The target is a bacterial cobalamin adenosyltransferase.

Target sequence: MTKTVQQTTLHWEAALTVARGALLKGQELGIRVAVAVMDRGGNLLAFARDPGAPFHSAKIAEDKATTSAGFGLPTKQWWPVLEGMNSPGLLAGIAAVPRMVVFGGGVPVYVGQDCIAGVGVSGGSEEEDEICARAGLAAAGLTADPG

Starting antibody Fv, each chain numbered sequentially: VH: EVQLQESGPSLVKPSQTLSLTCSVTGDSKSSPHRSWIRKFPGNKLEYMGYITSLGFIFYHPSLKSRISITRDTSKNQHYLQLSSVTTEDTATYYCANYSINYWGEGTLVTVSA VL: DIVLTQSPATLSVTPGDSVSLSCRASQSIHEYLHWYQQKSHESPRLLIKYAKTLHSGIPSRFSGSGSGTDFTLSINSVETEDFGMYFCQQDNNTHQTFGGGTKLEIK

Predicted complex (target, then binder):
């Protein structure tokens, strides 16, 4: 009986590169953001914040990263999924789930078909936050798309 | 190298259910996200919906009452069903990965009496 | 839904010409615009992601520009294998949509 598995996770140097790249994209867009990179277990790998970012953006960025890492999906895709499920219990409860974000700004990190991490950005619009997250991945040679 | 292949009946009668299978060759053990897109005569493309590797589903609102996207992870297959078809559902149907950066070969389904 | 309007509907050129294809969005989609090519009897293939990023394996004669509502796909010195249909697609929100396409054909 197999009792253990090997799992790939994101190296901390790559996580820092992602966070820096996302901040730089935020500067280019004229927004001030917080950026979090999380592994699949919800452990923080890297965090970077423009001092001008709103106070609450730090926690939101972490929650976007955790949500996208956990489900392997950009956080913007959650709301339409929830609308389609027709589950009153889920709809009533999802907003109360800690660390769950159902609006844009978080993306997963893929190597091949495996989601290994998540990146969350908060401080601009949902669309701008996701752009920053994807730019951070590009700076590290990573992708949010399954291979 | 992963390749996608659509299969199913090429002719369906009005009011029946269109059923297609997306199969993967060169498979890894991963359960990828999967999208369905169709191309109408006249080169119009319509995004139909997707299913995630965890089984979460999105349907385009215009199709929501008629569409079902499912999967069998043991076979690494994904399925599209579209009920109550009309001749306006005649199209080439494609499966693709979620981000639609690579597509299957496509299969023409004609809805005709 | 966000409407993508592609123009021209058909573009007739001689190999070696340089061309530009337009895609206009009904509202801002920031950089969430992607370009696809579909040749006769083939599946669509991705050319450009996020307005400007050339997809792996795509020749450098293809390039993309624009942001917000106005986007352009440029082909520098069209080759014979470039003839076919070109589609833009947006995923700014969860309701992904495609443009109506531009047919690039030999003059």
């Amino acid at each position: 009986m197999t009792k253990t598995v090997q799992q790939t996770t994101l190296h901390w140097e790559a996580a820092l590169t992602v966070a820096r790249g996302a901040l730089l994209k935020g500067q280019e867009l004229g927004i001030r953001v917080a950026v979090a990179v999380m592994d699949r277990g919800g452990n923080l790998l890297a965090f970077a914040r423009d001092p001008g970012a709103p106070f609450h953006s730090a926690k939101i960025a972490e929650d976007k990263a955790t949500t996208s890492a956990g489900f392997g999906l950009p956080t913007k895709q959650w709301w339409p999924v929830l609308e389609g499920m027709n589950s009153p219990g889920l709809l009533a409860g999802i907003a109360a789930v800690p660390r769950m974000v159902v609006f844009g700004g978080g993306v997963p990190v893929y190597v091949g078909q495996d989601c290994i991490a998540g990146v969350g950005v908060s401080g601009g619009s949902e669309e701008e936050d996701e752009i920053c997250a994807r730019a951070g991945l590009a700076a590290a040679g990573l992708t949010a798309d399954p291979g | 190298e992963v390749q996608l292949q659509e299969s199913g009946p090429s002719l369906v009668k009005p009011s029946q259910t269109l059923s297609l299978t997306c199969s993967v060759t060169g498979d890894s053990k991963s359960s990828p996200h999967r999208s369905w897109i169709r191309k109408f005569p006249g080169n119009k493309l319509e995004y139909m919906g997707y299913i995630t590797s965890l089984g979460f589903i999105f349907y385009h609102p215009s199709l929501k009452s008629r569409i079902s996207i499912t999967r069998d992870t043991s076979k690494n297959q994904h399925y599209l069903q579209l009920s109550s078809v009309t001749t306006e559902d005649t199209a080439t149907y494609y499966c693709a990965n979620y981000s639609i950066n690579y597509w299957g070969e496509g299969t023409l389904v004609t809805v005709s009496a | 839904d966000i409407v993508l309007t592609q123009s021209p509907a058909t573009l007739s050129v001689t190999p070696g010409d340089s061309v530009s294809l337009s895609c206009r969005a009904s509202q801002s989609i920031h950089e969430y615009l992607h370009w696809y090519q579909q040749k006769s009897h083939e599946s669509p293939r991705l050319l450009i992601k996020y307005a400007k990023t050339l997809h792996s394996g795509i020749p450098s004669r293809f390039s993309g520009s624009g942001s917000g509502t106005d986007f352009t796909l440029s082909i520098n010195s069209v080759e014979t294998e470039d003839f076919g249909m070109y589609f833009c697609q947006q995923d700014n929100n969860t309701h992904q949509t495609f443009g109506g396409g531009t047919k690039l054909e030999i003059k």

All structures and binding outcomes here are computed rather than measured.

## Mutant 1

Light Tyr32 lies against target Glu127, Glu130 and Ile131 and hydrogen-bonds to the Glu127 backbone. Were the binder to take on Tyr32Phe, the predicted result would be a large improvement in binding, making this the running best. Phenylalanine keeps all three neighbors without the hydrogen bond. Burying the hydroxyl may cost more than that bond repays.

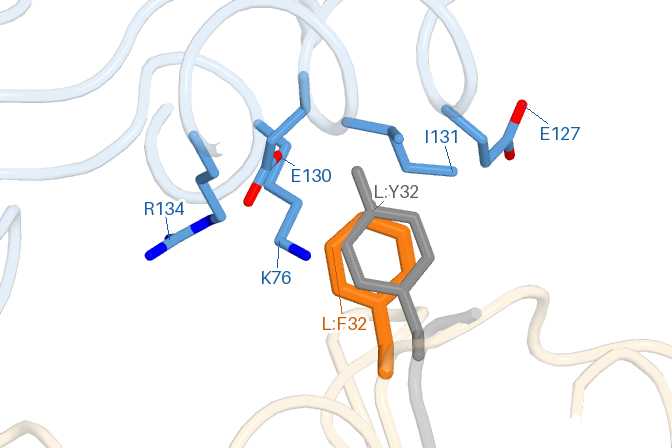
Light Tyr32Phe near target Glu127, Glu130 and Ile131, with the old side chain gray, the new one orange and the target blue. In every panel, a dashed line is a polar contact in that particular model; the text counts only contacts that most of the models share.

## Mutant 2

The substitutions are heavy Pro32Tyr, heavy Phe58Asn and light Asn92Tyr. The old residues respectively touch target Gln113, cover Pro80, and graze Lys76 and Glu127. This variant is predicted to bind less strongly. Light Tyr92 engages Lys76 and Glu127, but both heavy positions lose their grip, which may outweigh the gain.

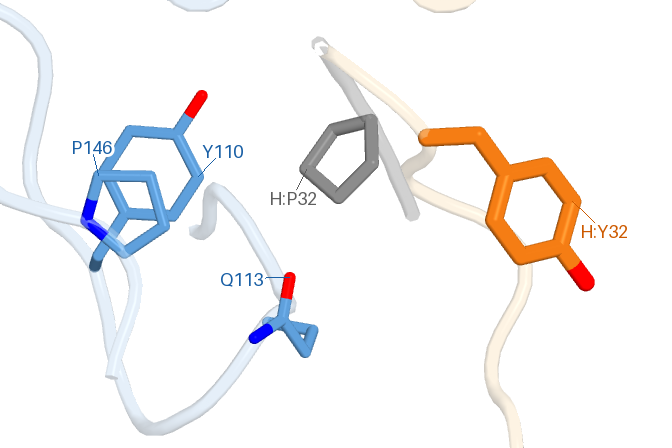
Heavy Pro32Tyr near target Tyr110, Gln113 and Pro146.

## Mutant 3

Heavy Tyr50Phe alters a residue that touches target Val81 and hydrogen-bonds to Gln77; light His30Tyr alters one against Glu127 and Ile131. Relative to the running best, predicted binding improves, and both are kept. Phe50 retains only Val81, while Tyr30 adds Glu128. Either shedding a hydroxyl or broadening a ring could be responsible.

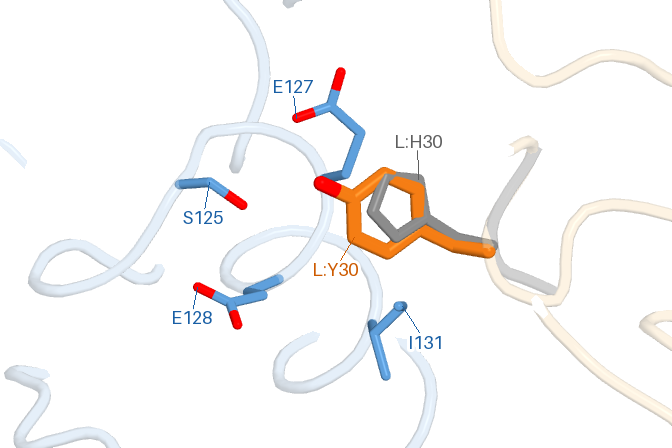
Light His30Tyr near target Glu127, Glu128 and Ile131.

## Mutant 4

Light Tyr30 spans target Glu127, Glu128 and Ile131, and light Asn92 bonds to Lys76 through its backbone. With Tyr30Lys and Asn92Tyr, the expected result is a large loss of binding. Lys30 loses Glu128 and forms no salt bridge; Tyr92 touches Glu127 but drops the Lys76 bond. Nearby acids evidently do not guarantee lysine a partner.

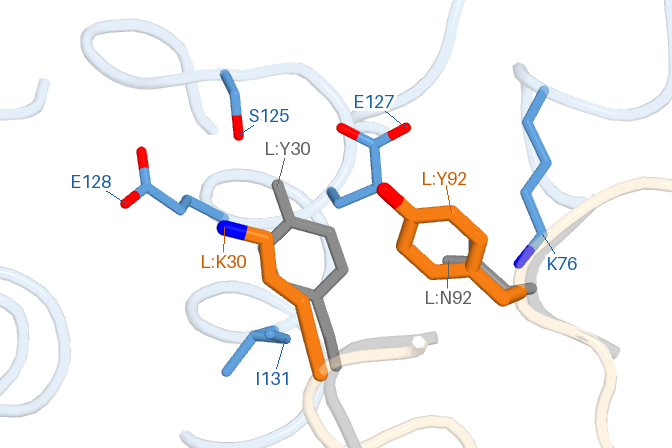
Light Tyr30Lys and Asn92Tyr near target Lys76, Glu127, Glu128 and Ile131.

## Mutant 5

Heavy Leu54 grazes target Gly70 and Phe71, while heavy Tyr102 has no stable contact. The Leu54Met, Tyr102Met variant is expected to bind about as strongly, and is not kept. Met54 settles against Phe71 and Met102 brushes Gly147, apparently too peripheral to matter much.

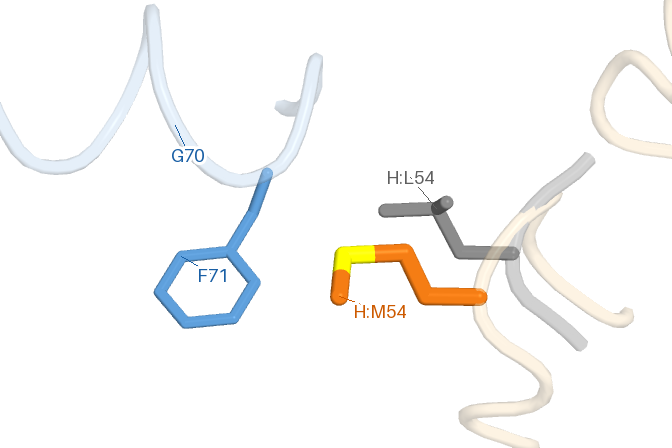
Heavy Leu54Met near target Gly70 and Phe71.

## Mutant 6

Heavy Phe56Leu changes the ring against target Phe71, Trp78, Val81 and Met85, and light Asn92Lys changes the residue bonded to Lys76. Predicted binding improves, giving a new running best. Leu56 keeps its hydrophobic neighbors except Met85. Lys92 retains the backbone bond and forms a salt bridge with Glu127, a plausible but unisolated source of the gain.

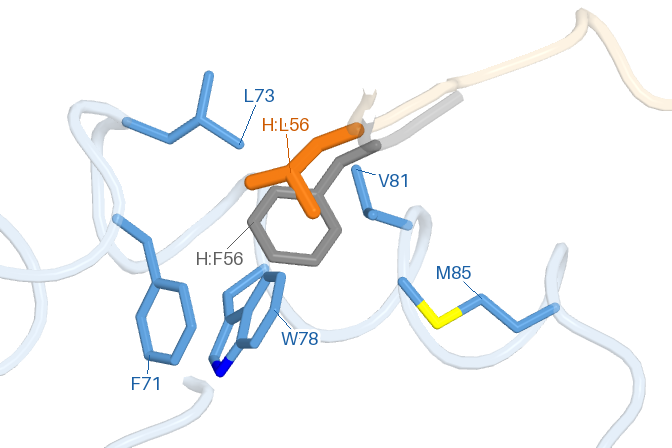
Heavy Phe56Leu near target Phe71, Trp78, Val81 and Met85.

## Mutant 7

Heavy Ile57 skims target Val81, and heavy Ser99 touches Asp145. Were the binder to take on Ile57Tyr and Ser99Tyr, the modelled result would be a loss of binding. Tyr57 reaches Met85, and Tyr99 adds Pro74, Pro146 and a bond to the Ala144 backbone. However, heavy Leu56 leaves Phe71, so the added bulk may disturb the existing fit.

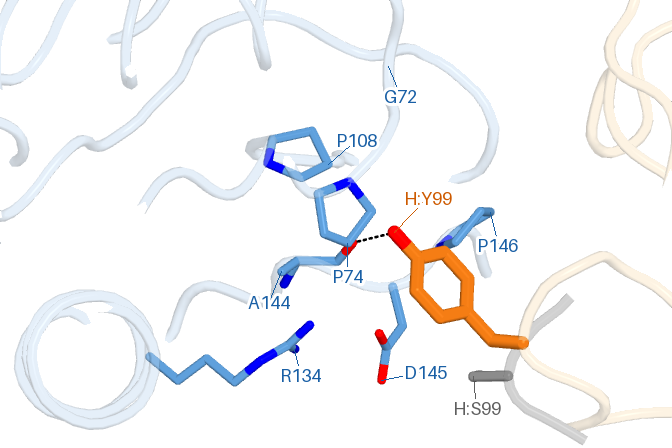
Heavy Ser99Tyr near target Pro74, Ala144, Asp145 and Pro146.

## Mutant 8

Heavy Ser31 touches target Gln113 and Pro146, heavy Phe50 touches Leu73 and Val81, and light Lys92 pairs with Glu127. The Ser31Asp, Phe50Tyr, Lys92Arg variant is predicted to bind less strongly. Arg92 preserves the salt bridge, Asp31 loosens its contacts, and Tyr50 trades Leu73 for a hydrogen bond to Gln77. That trade may be unfavorable beside hydrophobic residues.

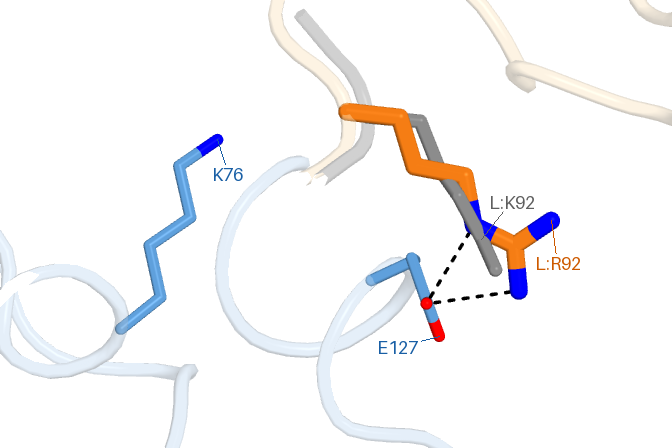
Light Lys92Arg near target Lys76 and Glu127.

## Mutant 9

Heavy Ser31Asp, at the contact with target Gln113 and Pro146, now accompanies heavy Asn97Asp, whose old residue grazes Pro146. Predicted binding is about unchanged, and the running best stands. Neither aspartate engages well, but heavy Ser30 bonds to Gln113 and heavy Ser99 to Asp145, perhaps compensating. This suggests Asp31 is not the main liability in mutant 8.

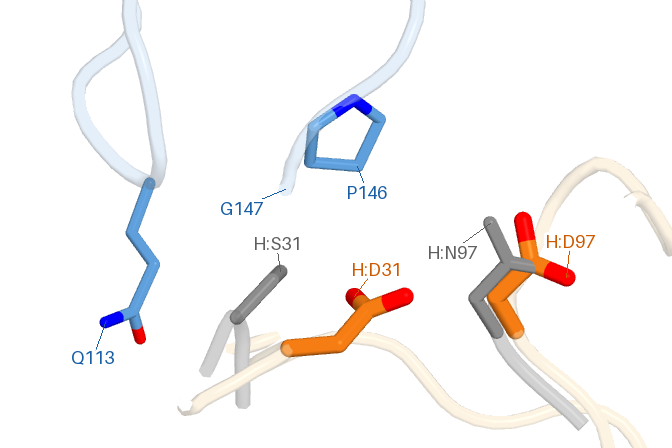
Heavy Ser31Asp and Asn97Asp near target Gln113, Pro146 and Gly147.

## Mutant 10

Light Tyr50 rests against target Arg134 and hydrogen-bonds to it. With Tyr50Asp alone, the predicted result is a loss of binding. Aspartate hardly reaches Arg134. Despite its complementary charge, it seems too short to replace the ring and hydroxyl.

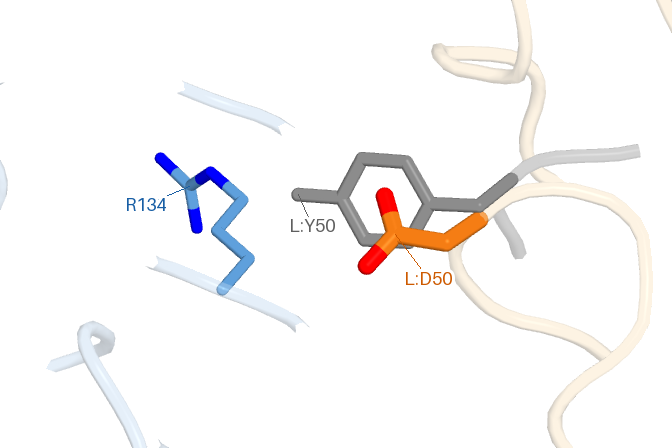
Light Tyr50Asp near target Arg134.

## Mutant 11

Heavy Ser30 grazes target Gln113, heavy Gly55 has no stable contact, and heavy Phe58 covers Pro80. The Ser30Thr, Gly55Asn, Phe58Tyr variant is predicted to bind more strongly and becomes the running best. Tyr58 keeps Pro80, and Asn55 stays out of contact. The backbones of heavy Lys29 and Thr30 now bond to Gln113, and heavy Ser31 bonds to the Gly147 backbone. Better seating of this loop may explain the gain.

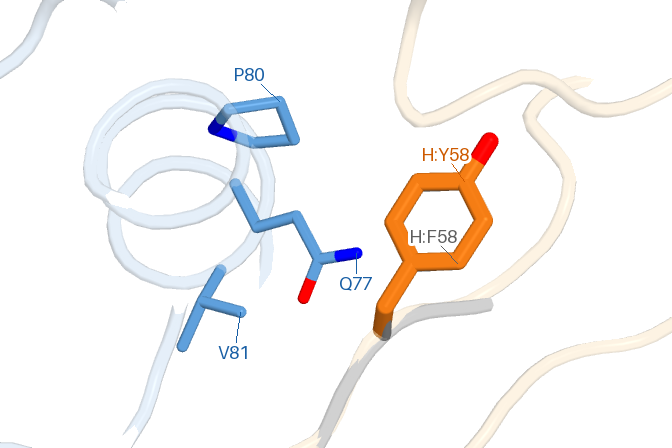
Heavy Phe58Tyr near target Gln77, Pro80 and Val81.

## Mutant 12

Heavy Ser31Lys replaces a residue touching target Gln113 and bonded to the Pro146 and Gly147 backbones. Heavy Phe50Leu replaces the ring against Leu73, Gln77 and Val81. Relative to the running best, predicted binding deteriorates sharply. Lys31 loses contact, the neighboring backbone bonds to Gln113 vanish, and Leu50 only skims Gln77 and Val81. Lysine may be too long for its site, and leucine too small.

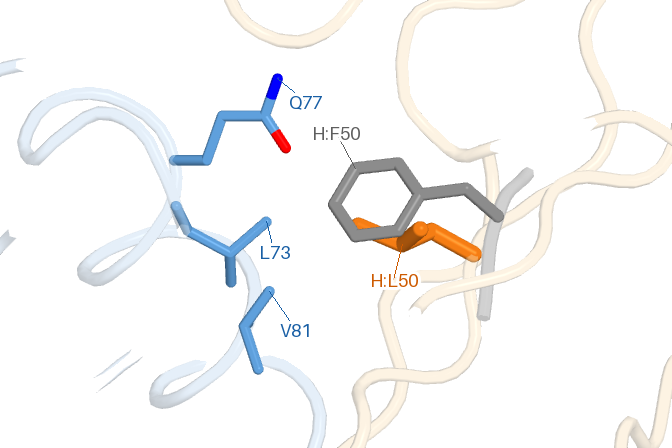
Heavy Phe50Leu near target Leu73, Gln77 and Val81.

## Mutant 13

Heavy Ser53 has no stable contact, light Phe32 lies against target Glu127, Glu130 and Ile131, and light Thr94 touches Gln77 and Pro80. Were the binder to take on Ser53Pro, Phe32Tyr and Thr94Val, the expected result would be weaker binding. Pro53 stays out of contact, Val94 adds Lys76, and Tyr32 regains its bond to Glu127. Mutant 1 makes the restored hydroxyl the leading suspect.

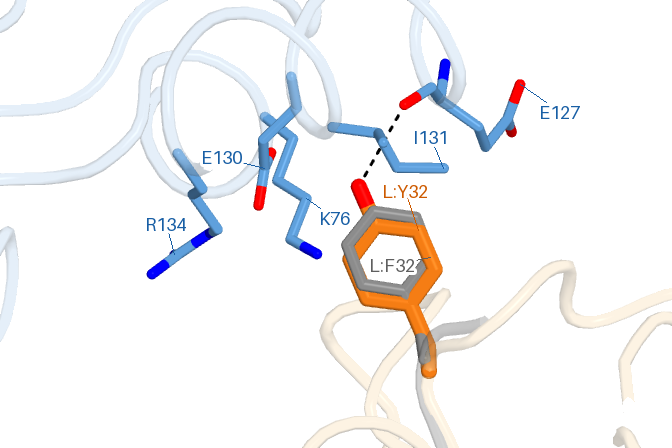
Light Phe32Tyr near target Glu127, Glu130 and Ile131.

## Mutant 14

Heavy Tyr98 touches target Leu73 and Pro146 and bonds to Gln77, while light Phe32 occupies its site beside Ile131. The Tyr98Val, Phe32Trp variant is expected to bind less strongly. Trp32 gains no neighbors, Val98 keeps only Pro146, and heavy Thr30 and Ser31 lose bonds to Gln113 and Gly147. Valine's short reach is a likely factor, though tryptophan's bulk may contribute.

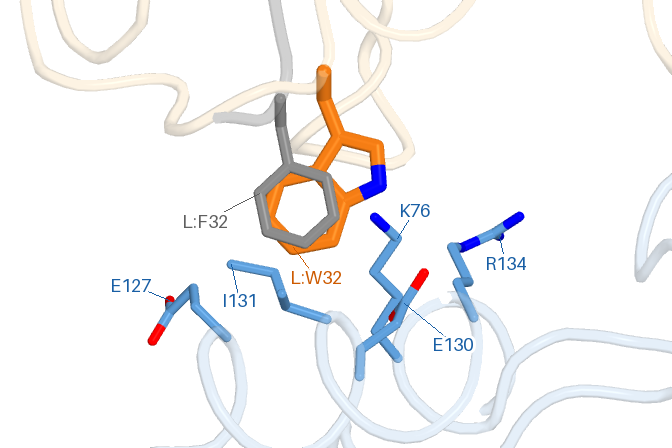
Light Phe32Trp near target Glu127, Glu130 and Ile131.

## Mutant 15

Heavy Leu56 sits among target Phe71, Leu73, Trp78 and Val81, and heavy Ile57 grazes Val81. With Leu56Glu and Ile57Val, predicted binding deteriorates greatly. Val57 changes little, whereas Glu56 gives up Phe71 and Leu73 and lies against Trp78, Val81 and Met85. An unpaired charge in this hydrophobic patch is probably costly.

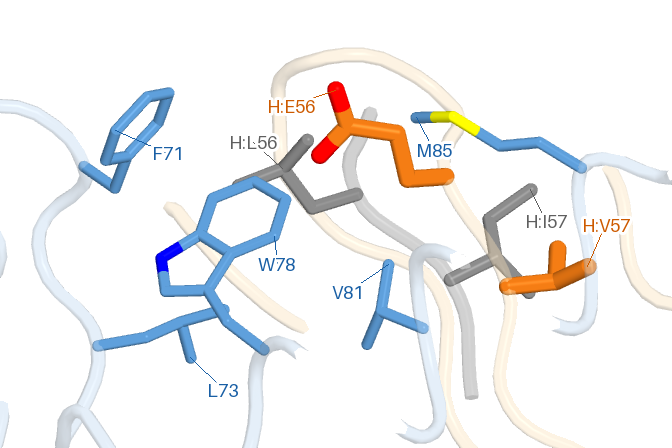
Heavy Leu56Glu and Ile57Val near target Phe71, Leu73, Trp78, Val81 and Met85.

## Mutant 16

Heavy Ile57 skims target Val81, heavy Tyr58 covers Pro80, and light Tyr30 spans Glu127, Glu128 and Ile131. Under Ile57Val, Tyr58Ser and Tyr30Ser, the computed result is a large loss of binding. Val57 remains marginal and Ser58 touches Pro80 and Val81, but light Ser30 nearly loses contact. Removing two rings probably sacrifices much buried surface.

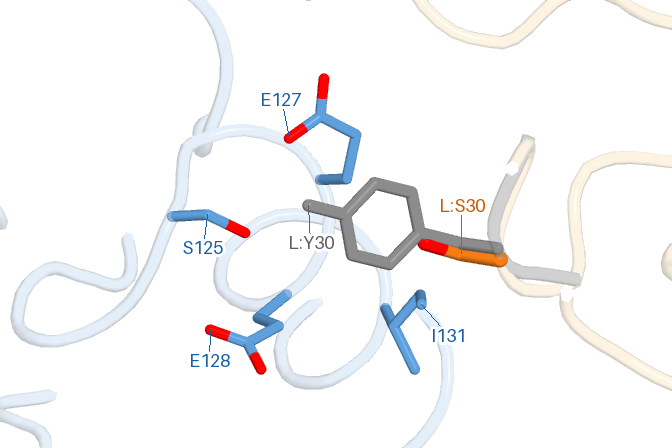
Light Tyr30Ser near target Glu127, Glu128 and Ile131.

## Mutant 17

Heavy Ile57 grazes target Val81, heavy Ser99 bonds to Asp145, and the light Asp91 backbone bonds to Lys76. The Ile57Glu, Ser99Lys, Asp91Trp variant is predicted to bind far less strongly. Glu57 stays marginal, Lys99 forms a salt bridge with Asp145, and Trp91 adds Arg134. These local contacts do not explain the loss. Elsewhere, heavy Lys29, Ser31 and Leu56 lose Gln113, Gly147 and Val81 respectively, hinting at a shifted fit.

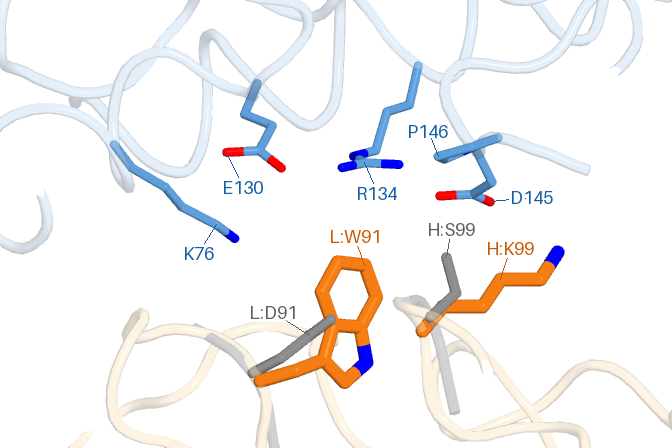
Light Asp91Trp and heavy Ser99Lys near target Lys76, Arg134 and Asp145.

## The overall best

Mutant 11 is the overall best, with a confidently modelled interface and far stronger predicted binding than the start. It carries heavy Ser30Thr, Tyr50Phe, Gly55Asn, Phe56Leu and Phe58Tyr, and light His30Tyr, Tyr32Phe and Asn92Lys.

Final sequence: VH: EVQLQESGPSLVKPSQTLSLTCSVTGDSKTSPHRSWIRKFPGNKLEYMGFITSLNLIYYHPSLKSRISITRDTSKNQHYLQLSSVTTEDTATYYCANYSINYWGEGTLVTVSA VL: DIVLTQSPATLSVTPGDSVSLSCRASQSIYEFLHWYQQKSHESPRLLIKYAKTLHSGIPSRFSGSGSGTDFTLSINSVETEDFGMYFCQQDKNTHQTFGGGTKLEIK

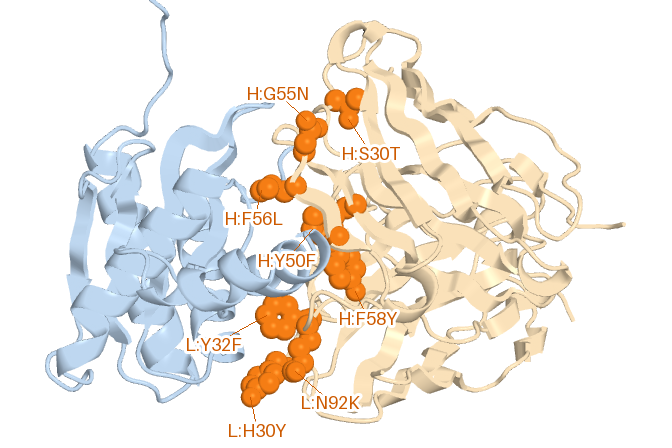
The final complex, with the target pale blue, the binder pale orange and side chains that differ from the start as orange spheres.

Along the target helix from Glu127 to Arg134, the predictions favor aromatic side chains: phenylalanine at light 32 and tyrosine at light 50, each supported by a single substitution, and tyrosine at light 30. Lysine at light 92 supplies a salt bridge to Glu127.

Over target Phe71, Leu73, Trp78, Pro80 and Val81, they favor hydrophobic coverage from heavy Phe50, Leu56 and a ring at heavy 58, with heavy Tyr98 reaching Gln77. Near target Gln113 and Asp145 to Gly147, they favor small polar residues at heavy 30, 31 and 99. These preferences rest on combined substitutions and are less certain.

The predictions argue against a hydroxyl on the light 32 ring, charge at heavy 56, bulk at heavy 31 or 99, and shrinking the rings at heavy 50, 58 and 98 or light 30 and 50. A new hydrogen bond or salt bridge is no assurance of better predicted binding, especially when the existing fit suffers.